Nanobody substitutions against a Savagea cystatin

The surface this nanobody covers on cystatin from Savagea is mostly β-strand, with loops along its margins. It presents a patch of aromatic and aliphatic side chains, bordered by histidines and several acidic residues.

Target sequence: MKKWIIPLFILGTMFSVLFIQNQFSVEATIKKDELRVHRYYTLLQEEKWKEALELVHVDSKDASIDKKVEALQTSPASFTRYAIQQVEHLDGAHYYFIVHVTKEEDGIQNIYEDRVFVDEKTKKLSITSTDPNIALRSGEM

Starting nanobody (VHH) sequence: EVQLVESGGGLVQTGDSLRLSCAASGSIFGIYFMAWFRQAPGKQRELVARVIGFVNKEYADFAKVRFTISRDTAKQTVYLQMSSLRPEDTAVYYCAVLQSRQYYWGQGTQVTVSS

Modelled complex:
């Protein structure tokens, strides 16, 4: 009689190792994407409009990057500070960043929420915001 | 809460095309996952196609050749272009949004493909 017994403990250990390895890979990807988000907002703070907008996904129906840069040079989209608040998970593989952006407008500090998605393939950012003037610094109309 | 309204369903003949539309309204801020599902009588609801982010598109095997998903981000509207329709495509088609690990569903629109 041939006995092939795979100990349940060994099989459970293999699945646990694969799960842990997958978790580290996802966390490394999130950290790399987080650095891209920081780079975007840092470029905006440095008023490097073209470099910032090159990180953003541009819909073919949206205003060109050159037109957005021209508008920003005339009326800069300034903000006092930003902070990445958290990562919001859509499912096990997809997420976006919640970013708070503080602007001073007429002596009043207003806090806006940006939701930043990093495309898995192109690594371009897609940004939506509670700021009604987001269009100049995003790929959306 | 997100509200979804599907349109464009109907009765068509084998070989015809249809374009389904789904408009999202209400709490539509930051939607990055929109999809089409379908459910034939007596069957489980199944994914047809999804858009993840603004550009990443994924299709079920049966849809890869004949169906195209697209998204108008400014209007928060997702479309399903269905070509070369077959009787086995007869189903209720549902629009879906995934947000905060929870699906939000539309009412569905009936697509019926006759011989």
């Amino acid at each position: 009689m041939k006995k092939w017994i795979i100990p349940l403990f060994i099989l459970g250990t293999m699945f646990s190792v694969l799960f842990i390895q997958n978790q580290f890979s996802v966390e490394a990807t999130i950290k790399k994407d987080e650095l891209r988000v920081h780079r975007y907002y840092t470029l905006l703070q440095e008023e490097k409009w073209k470099e910032a907008l090159e990180l953003v996904h541009v819909d073919s129906k949206d205003a060109s990057i050159d037109k957005k840069v021209e508008a920003l040079q005339t009326s800069p989209a300034s903000f006092t500070r930003y902070a990445i608040q958290q990562v919001e998970h859509l499912d096990g593989a997809h997420y976006y960043f919640i970013v708070h952006v503080t602007k001073e407008e007429d002596g009043i500090q207003n806090i806006y929420e940006d939701r930043v998605f990093v495309d898995e393939k192109t690594k371009k950012l897609s940004i939506t915001s509670t700021d009604p003037n987001i269009a100049l610094r995003s790929g959306e109309m | 809460e997100v509200q979804l309204v599907e349109s464009g369903g109907g009765l068509v003949q084998t070989g015809d095309s249809l374009r389904l539309s789904c408009a999202a309204s209400g709490s539509i801020f930051g939607i990055y996952f929109m999809a089409w599902f379908r459910q034939a009588p007596g069957k489980q609801r199944e994914l047809v196609a999804r858009v993840i982010g603004f550009v990443n598109k994924e299709y079920a095997d049966f849809a890869k050749v004949r169906f195209t998903i697209s998204r108008d981000t400014a209007k928060q509207t997702v479309y399903l272009q269905m070509s070369s329709l077959r009787p086995e495509d007869t189903a209720v088609y549902y629009c879906a949004v995934l947000q905060s690990r929870q699906y939000y569903w539309g009412q569905g629109t009936q697509v019926t493909v006759s011989s």

Numbering runs sequentially along each chain and follows no antibody scheme. All structures, and every gain or loss in binding, are computed rather than measured. The starting nanobody is the first working design.

1. The first trial combines Y32R in CDR1 with G53F in CDR2. Y32 lies against target Y96, R115, F117 and S126 and hydrogen-bonds to the backbone of R115, S126 and T128, while G53 just grazes F117. The pair is computed to be unfavorable and is dropped. No reliable pose emerges, so both the lost tyrosine contacts and the added bulk at 53 remain possible causes.

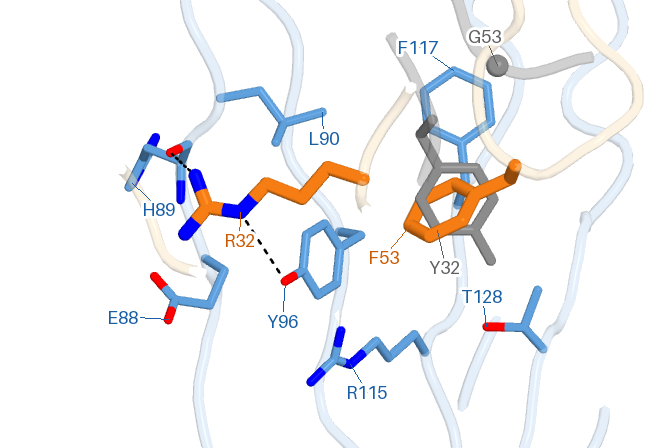
Y32R and G53F near target Y96, R115 and F117, with old side chains in gray, new ones in orange and target residues in blue. Only one of the repeated predictions is pictured each time, with dashes for its possible hydrogen bonds; only those that persist from model to model count as bonds in the text.

2. G53N alone puts a small polar side chain on the glycine beside target F117. This is also computed to be unfavorable, and the glycine stays. The variant cannot be placed with confidence, but the position may have little room or need glycine's backbone flexibility.

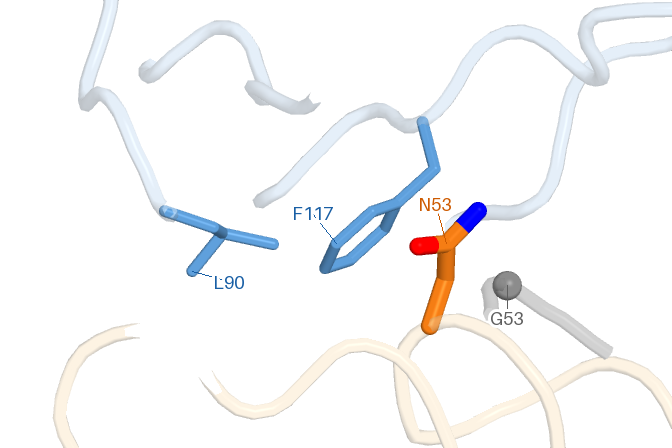
G53N beside target L90 and F117.

3. Next come F33V, I52L and R101L, one in each CDR. F33 brushes target D91, I52 rests on H94 and F117, and R101 lies against H89. The set is computed to be unfavorable, leaving the starting design in place. With no dependable model of the complex, the cost cannot be traced to any one substitution.

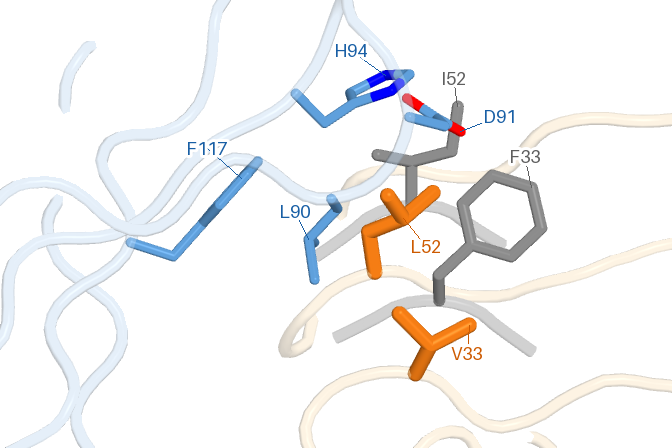
I52L and F33V with target L90, D91, H94 and F117.

4. F54A trims a ring that contacts target H57, S126 and E140, and R101Y replaces the arginine against H89. Together they are computed to be favorable, and both enter the working design. A54 retains the H57 contact, while Y101 lies along target H89, D91 and G92 and makes a backbone-to-backbone hydrogen bond with L90. Further hydrogen bonds link the binder's G30 backbone and Y32 to target T128, and its Q99 to target Y96. The loops may be seating better on the strands, though neither substitution can be credited alone.

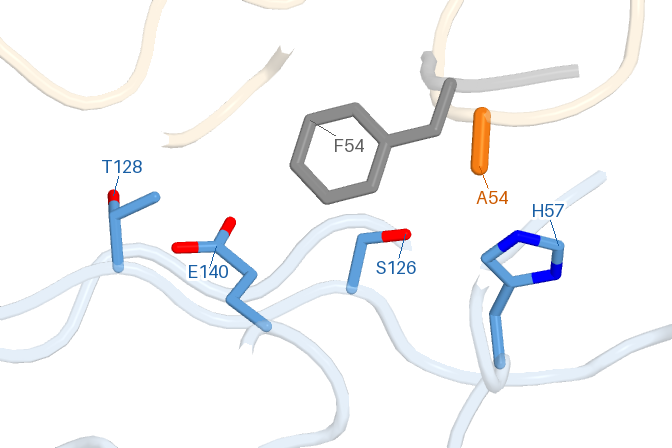
F54A with target H57, S126, T128 and E140.

5. F33Y adds a hydroxyl to a ring that only skims target L90, D91 and H94. The substitution is computed to be favorable and is carried forward. Y33 touches the same three residues just as lightly, so the contacts do not explain the gain, although a hydroxyl may suit this partly polar edge.

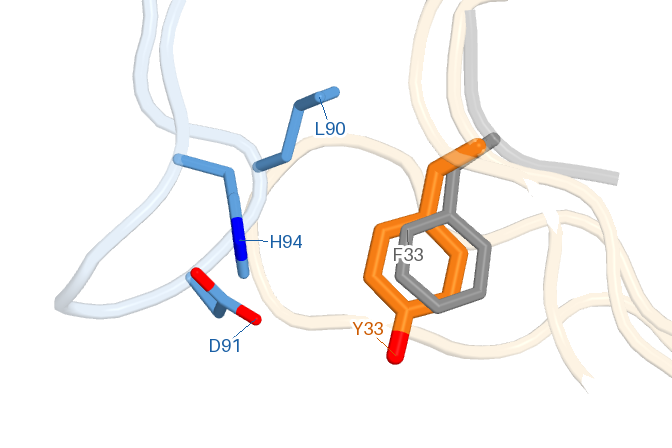
F33Y next to target L90, D91 and H94.

6. V55A shortens a CDR2 side chain that sits against target D119. The result is computed to be unfavorable, so the working design keeps its valine. Alanine scarcely reaches D119, and the lost packing probably accounts for the cost in this setting.

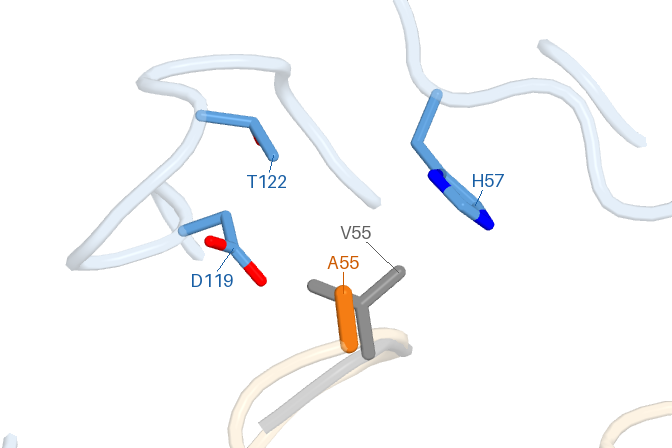
V55A with target H57, D119 and T122.

7. Y32L exchanges the tyrosine among target Y96, R115, F117 and S126 for a smaller, nonpolar side chain. It is computed to be unfavorable and is not adopted here. L32 contacts only Y96 and F117, and the tyrosine's hydrogen bonds are gone. Binder F29 also loses its backbone bond to R115 and its contact with T128, and Q99 its bond to Y96. New contacts from binder Y33, R50 and N56 to target L90, H94 and F117, respectively, apparently fail to compensate.

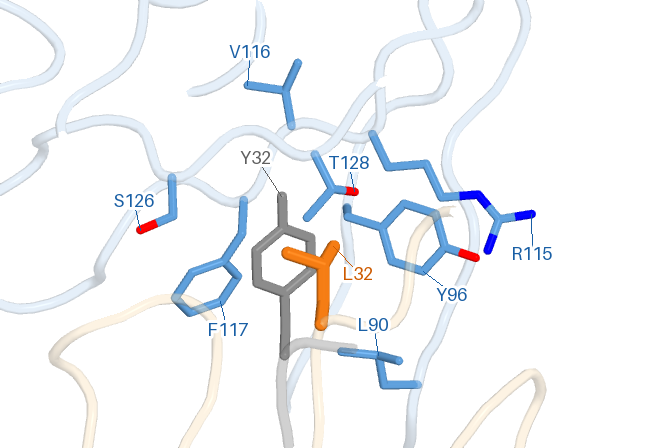
Y32L among target Y96, R115, F117, S126 and T128.

8. This trial joins V55A and N56Y with the reversion Y101R. V55 contacts target D119, N56 hydrogen-bonds to E120, and Y101 runs along the segment from H89 to G92. The combination is computed to be strongly unfavorable and is set aside, with no trustworthy pose. V55A carries a cost by itself and Y101R undoes part of trial 4, so both may contribute; the effect of N56Y cannot be separated.

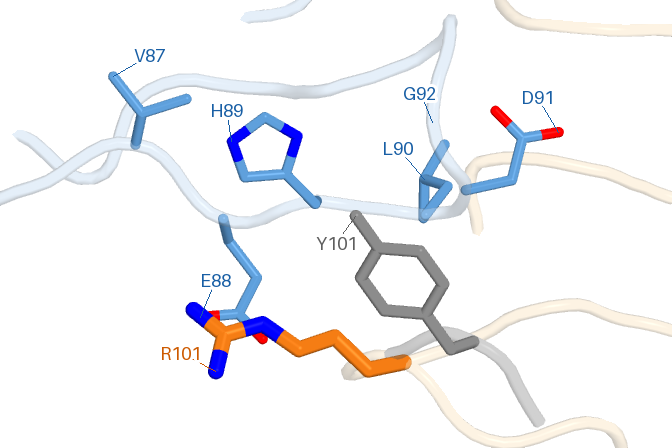
Y101R, overlaid on the earlier design's pose, along target V87 to G92.

9. G30Y, N56V and Y101F are made together. G30 lightly touches target Y96, R115 and T128, N56 bonds to E120, and Y101 covers H89, D91 and G92. Computed to be strongly unfavorable, the variant is discarded. Its placement is uncertain, but a ring at 30 could crowd CDR1 against the target, and valine has no side-chain group to bond with E120.

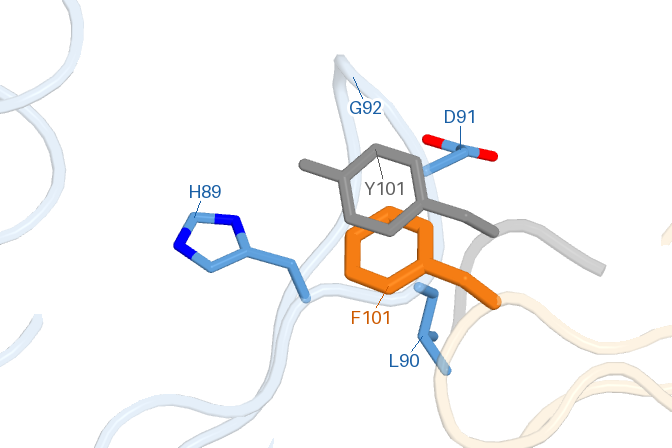
Y101F with target H89, L90, D91 and G92.

10. G30F puts a ring on the same glycine near target T128, while L98Y enlarges the CDR3 leucine lying on target L90 and D91. The pair is computed to be unfavorable by a wide margin, and neither is kept. There is no reliable structure to inspect. Crowding at 30 would fit this trial and the previous one, though neither isolates it.

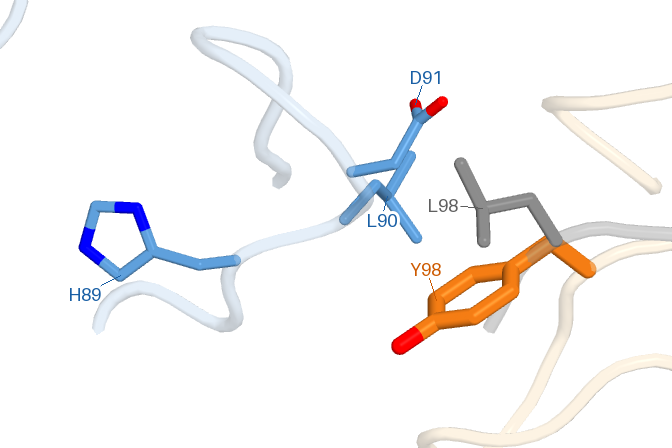
L98Y against target H89, L90 and D91.

11. R50Y and I52Y bring two rings into CDR2, accompanied by Q99V in CDR3. R50 grazes target H94, I52 sits on H94 and F117, and Q99 hydrogen-bonds to Y96. The outcome is computed to be strongly unfavorable, and the working design stands. No convincing pose is found; two tyrosines may be too much around H94, and valine cannot make glutamine's side-chain bond.

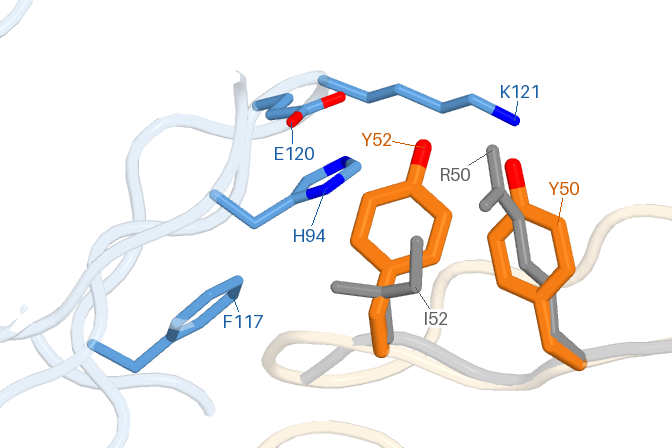
I52Y and R50Y, superimposed on the earlier design's pose, near target H94, F117, E120 and K121.

12. Y32E, N56G and Y101H alter three separate contacts, those with the target's Y96 and F117 patch, with E120, and with the H89 to G92 segment. This set is computed to be highly unfavorable and is dropped. The new contacts cannot be read with confidence, but burying a carboxylate against aromatic rings is one plausible penalty.

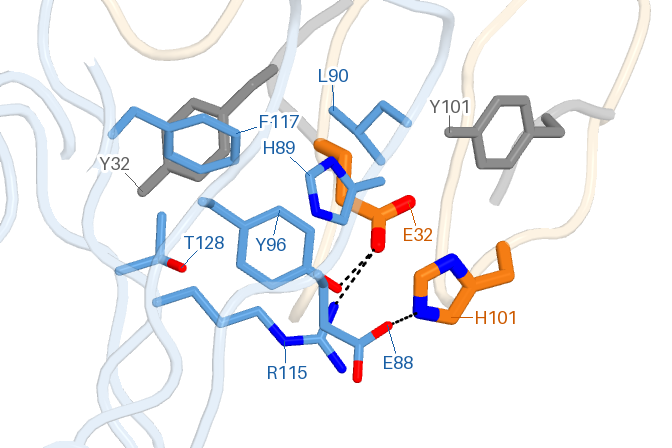
Y32E and Y101H with target H89, L90, Y96, R115 and F117.

13. Y32W enlarges the ring that bonds to the target backbone at R115, S126 and T128, and Y101H shrinks the one beside H89. These too are computed to be strongly unfavorable, so both tyrosines remain. The pose is unresolved. Tryptophan may not fit at 32, but Y101H is shared with trial 12 and could equally be responsible.

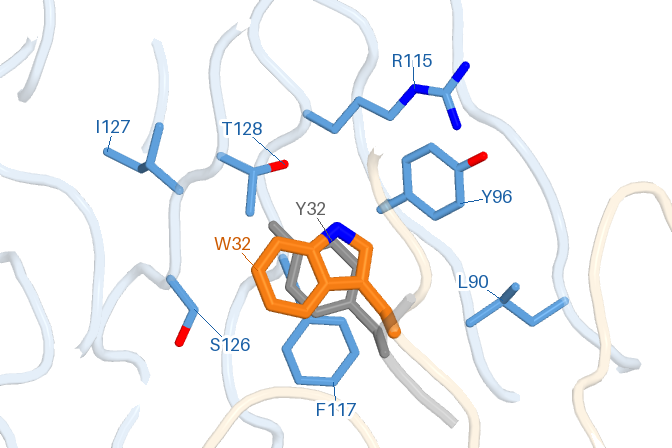
Y32W among target Y96, R115, F117, S126 and T128.

14. F29M replaces a CDR1 ring spread over target E113, R115, T128, S129 and T130, and Y33F removes the hydroxyl near D91. The pair is computed to be very unfavorable and is not retained. No dependable pose results. Y33F reverses the gain of trial 5, and the size of the loss suggests that flexible methionine also stands in poorly for the flat ring.

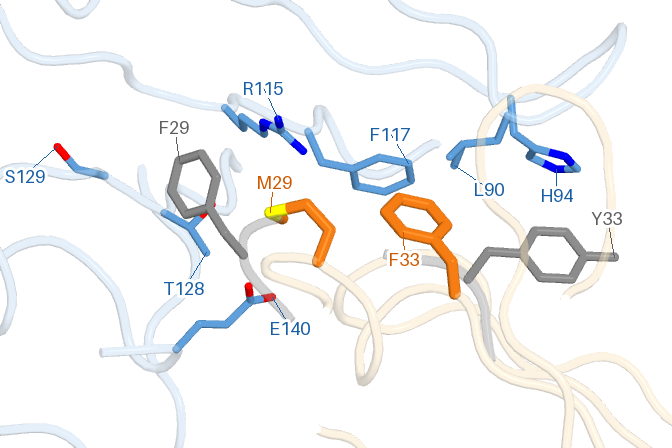
F29M and Y33F, laid onto the earlier design's pose, with target L90, H94, R115, T128 and S129.

15. Y32L, V55A and N56Y are now combined. Y32 is lodged against target Y96, R115, F117 and S126, V55 touches D119, and N56 bonds to E120. The trio is computed to be favorable and becomes the working design. The binder shifts, and Y56 spreads over target H94, F117, D119, E120 and K121 while still hydrogen-bonding to E120. L32 reaches Y96, R115, F117, S126 and T128, whereas A55 only brushes H57 and D119. Target D91 gains packing and a hydrogen bond from Y33 and a salt bridge from R50, while binder F29 and Q99 lose the same contacts as in trial 7. Since Y32L and V55A are each unfavorable alone, and V55A with N56Y belongs to the unfavorable set in trial 8, the gain seems to depend on the combination. The smaller residues may permit a pose in which Y56 can lie broadly on the target.

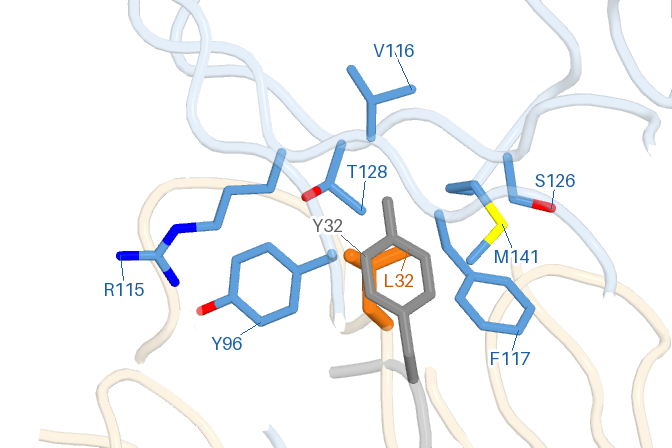
Y32L with target Y96, R115, F117, S126, T128 and M141.

16. I31K and Y33H change two CDR1 residues. I31 is in slight contact with target T128 and M141, and Y33 now rests on L90 and D91, hydrogen-bonding to the latter. The change is computed to be strongly unfavorable and is discarded. Although no pose is reliable, the shorter histidine may fail to reach D91, and lysine may be poorly accommodated at 31.

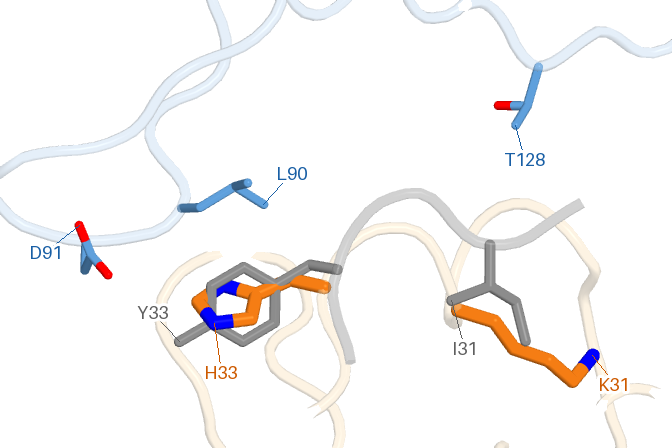
Y33H and I31K with target L90, D91 and T128.

17. Y33N and I52V shorten side chains lying on target L90 and D91 and on H94 and F117, respectively, while G53L adds bulk close to F117, S126 and M141. The three are computed to be strongly unfavorable, and the working design is unchanged. The complex is too uncertain to inspect, but lost packing is plausible, and a cost for replacing G53 would agree with trials 1 and 2.

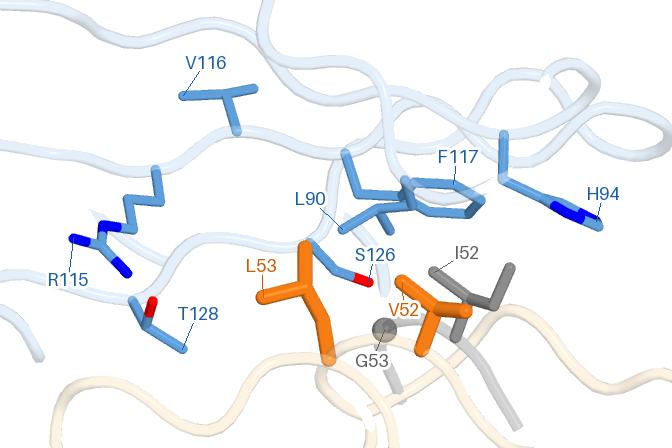
G53L and I52V near target H94, F117 and S126.

The best design is that of trial 15, which carries Y32L, F33Y, F54A, V55A, N56Y and R101Y. It is predicted to bind far better than the start, and its interface is modelled with confidence.

Final sequence: EVQLVESGGGLVQTGDSLRLSCAASGSIFGILYMAWFRQAPGKQRELVARVIGAAYKEYADFAKVRFTISRDTAKQTVYLQMSSLRPEDTAVYYCAVLQSYQYYWGQGTQVTVSS

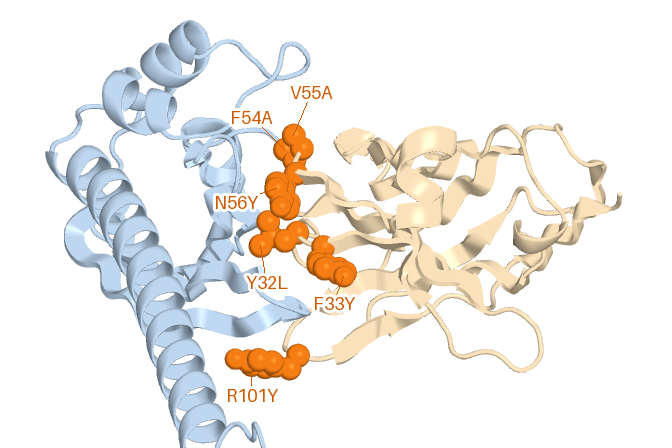
The final complex, with the target in pale blue, the binder in pale orange and the side chains that differ from the start as orange spheres.

The predictions favor a binder that covers the target's Y96, F117 and H94 with fitted hydrophobic and aromatic side chains: leucine at 32, isoleucine at 52 and tyrosine at 56, with F29 alongside on target R115 and T130. L32, A55 and Y56 are favored as a set; with N56 in place, tyrosine at 32 and valine at 55 do better. Around target D91, the model places hydrogen-bond donors and a positive charge, supplied by Y33, Y103 and R50, with L98 against L90. Tyrosine at 101, along target E88 and H89, is favored together with a small alanine at 54.

The predictions argue against replacing G53. Less certainly, because these were only tried alongside other substitutions, they also disfavor rings at 30, charge or tryptophan at 32, smaller side chains at 33, and the loss of F29 or Y101. A substitution that is unfavorable alone can still belong to a favorable combination when the pose shifts.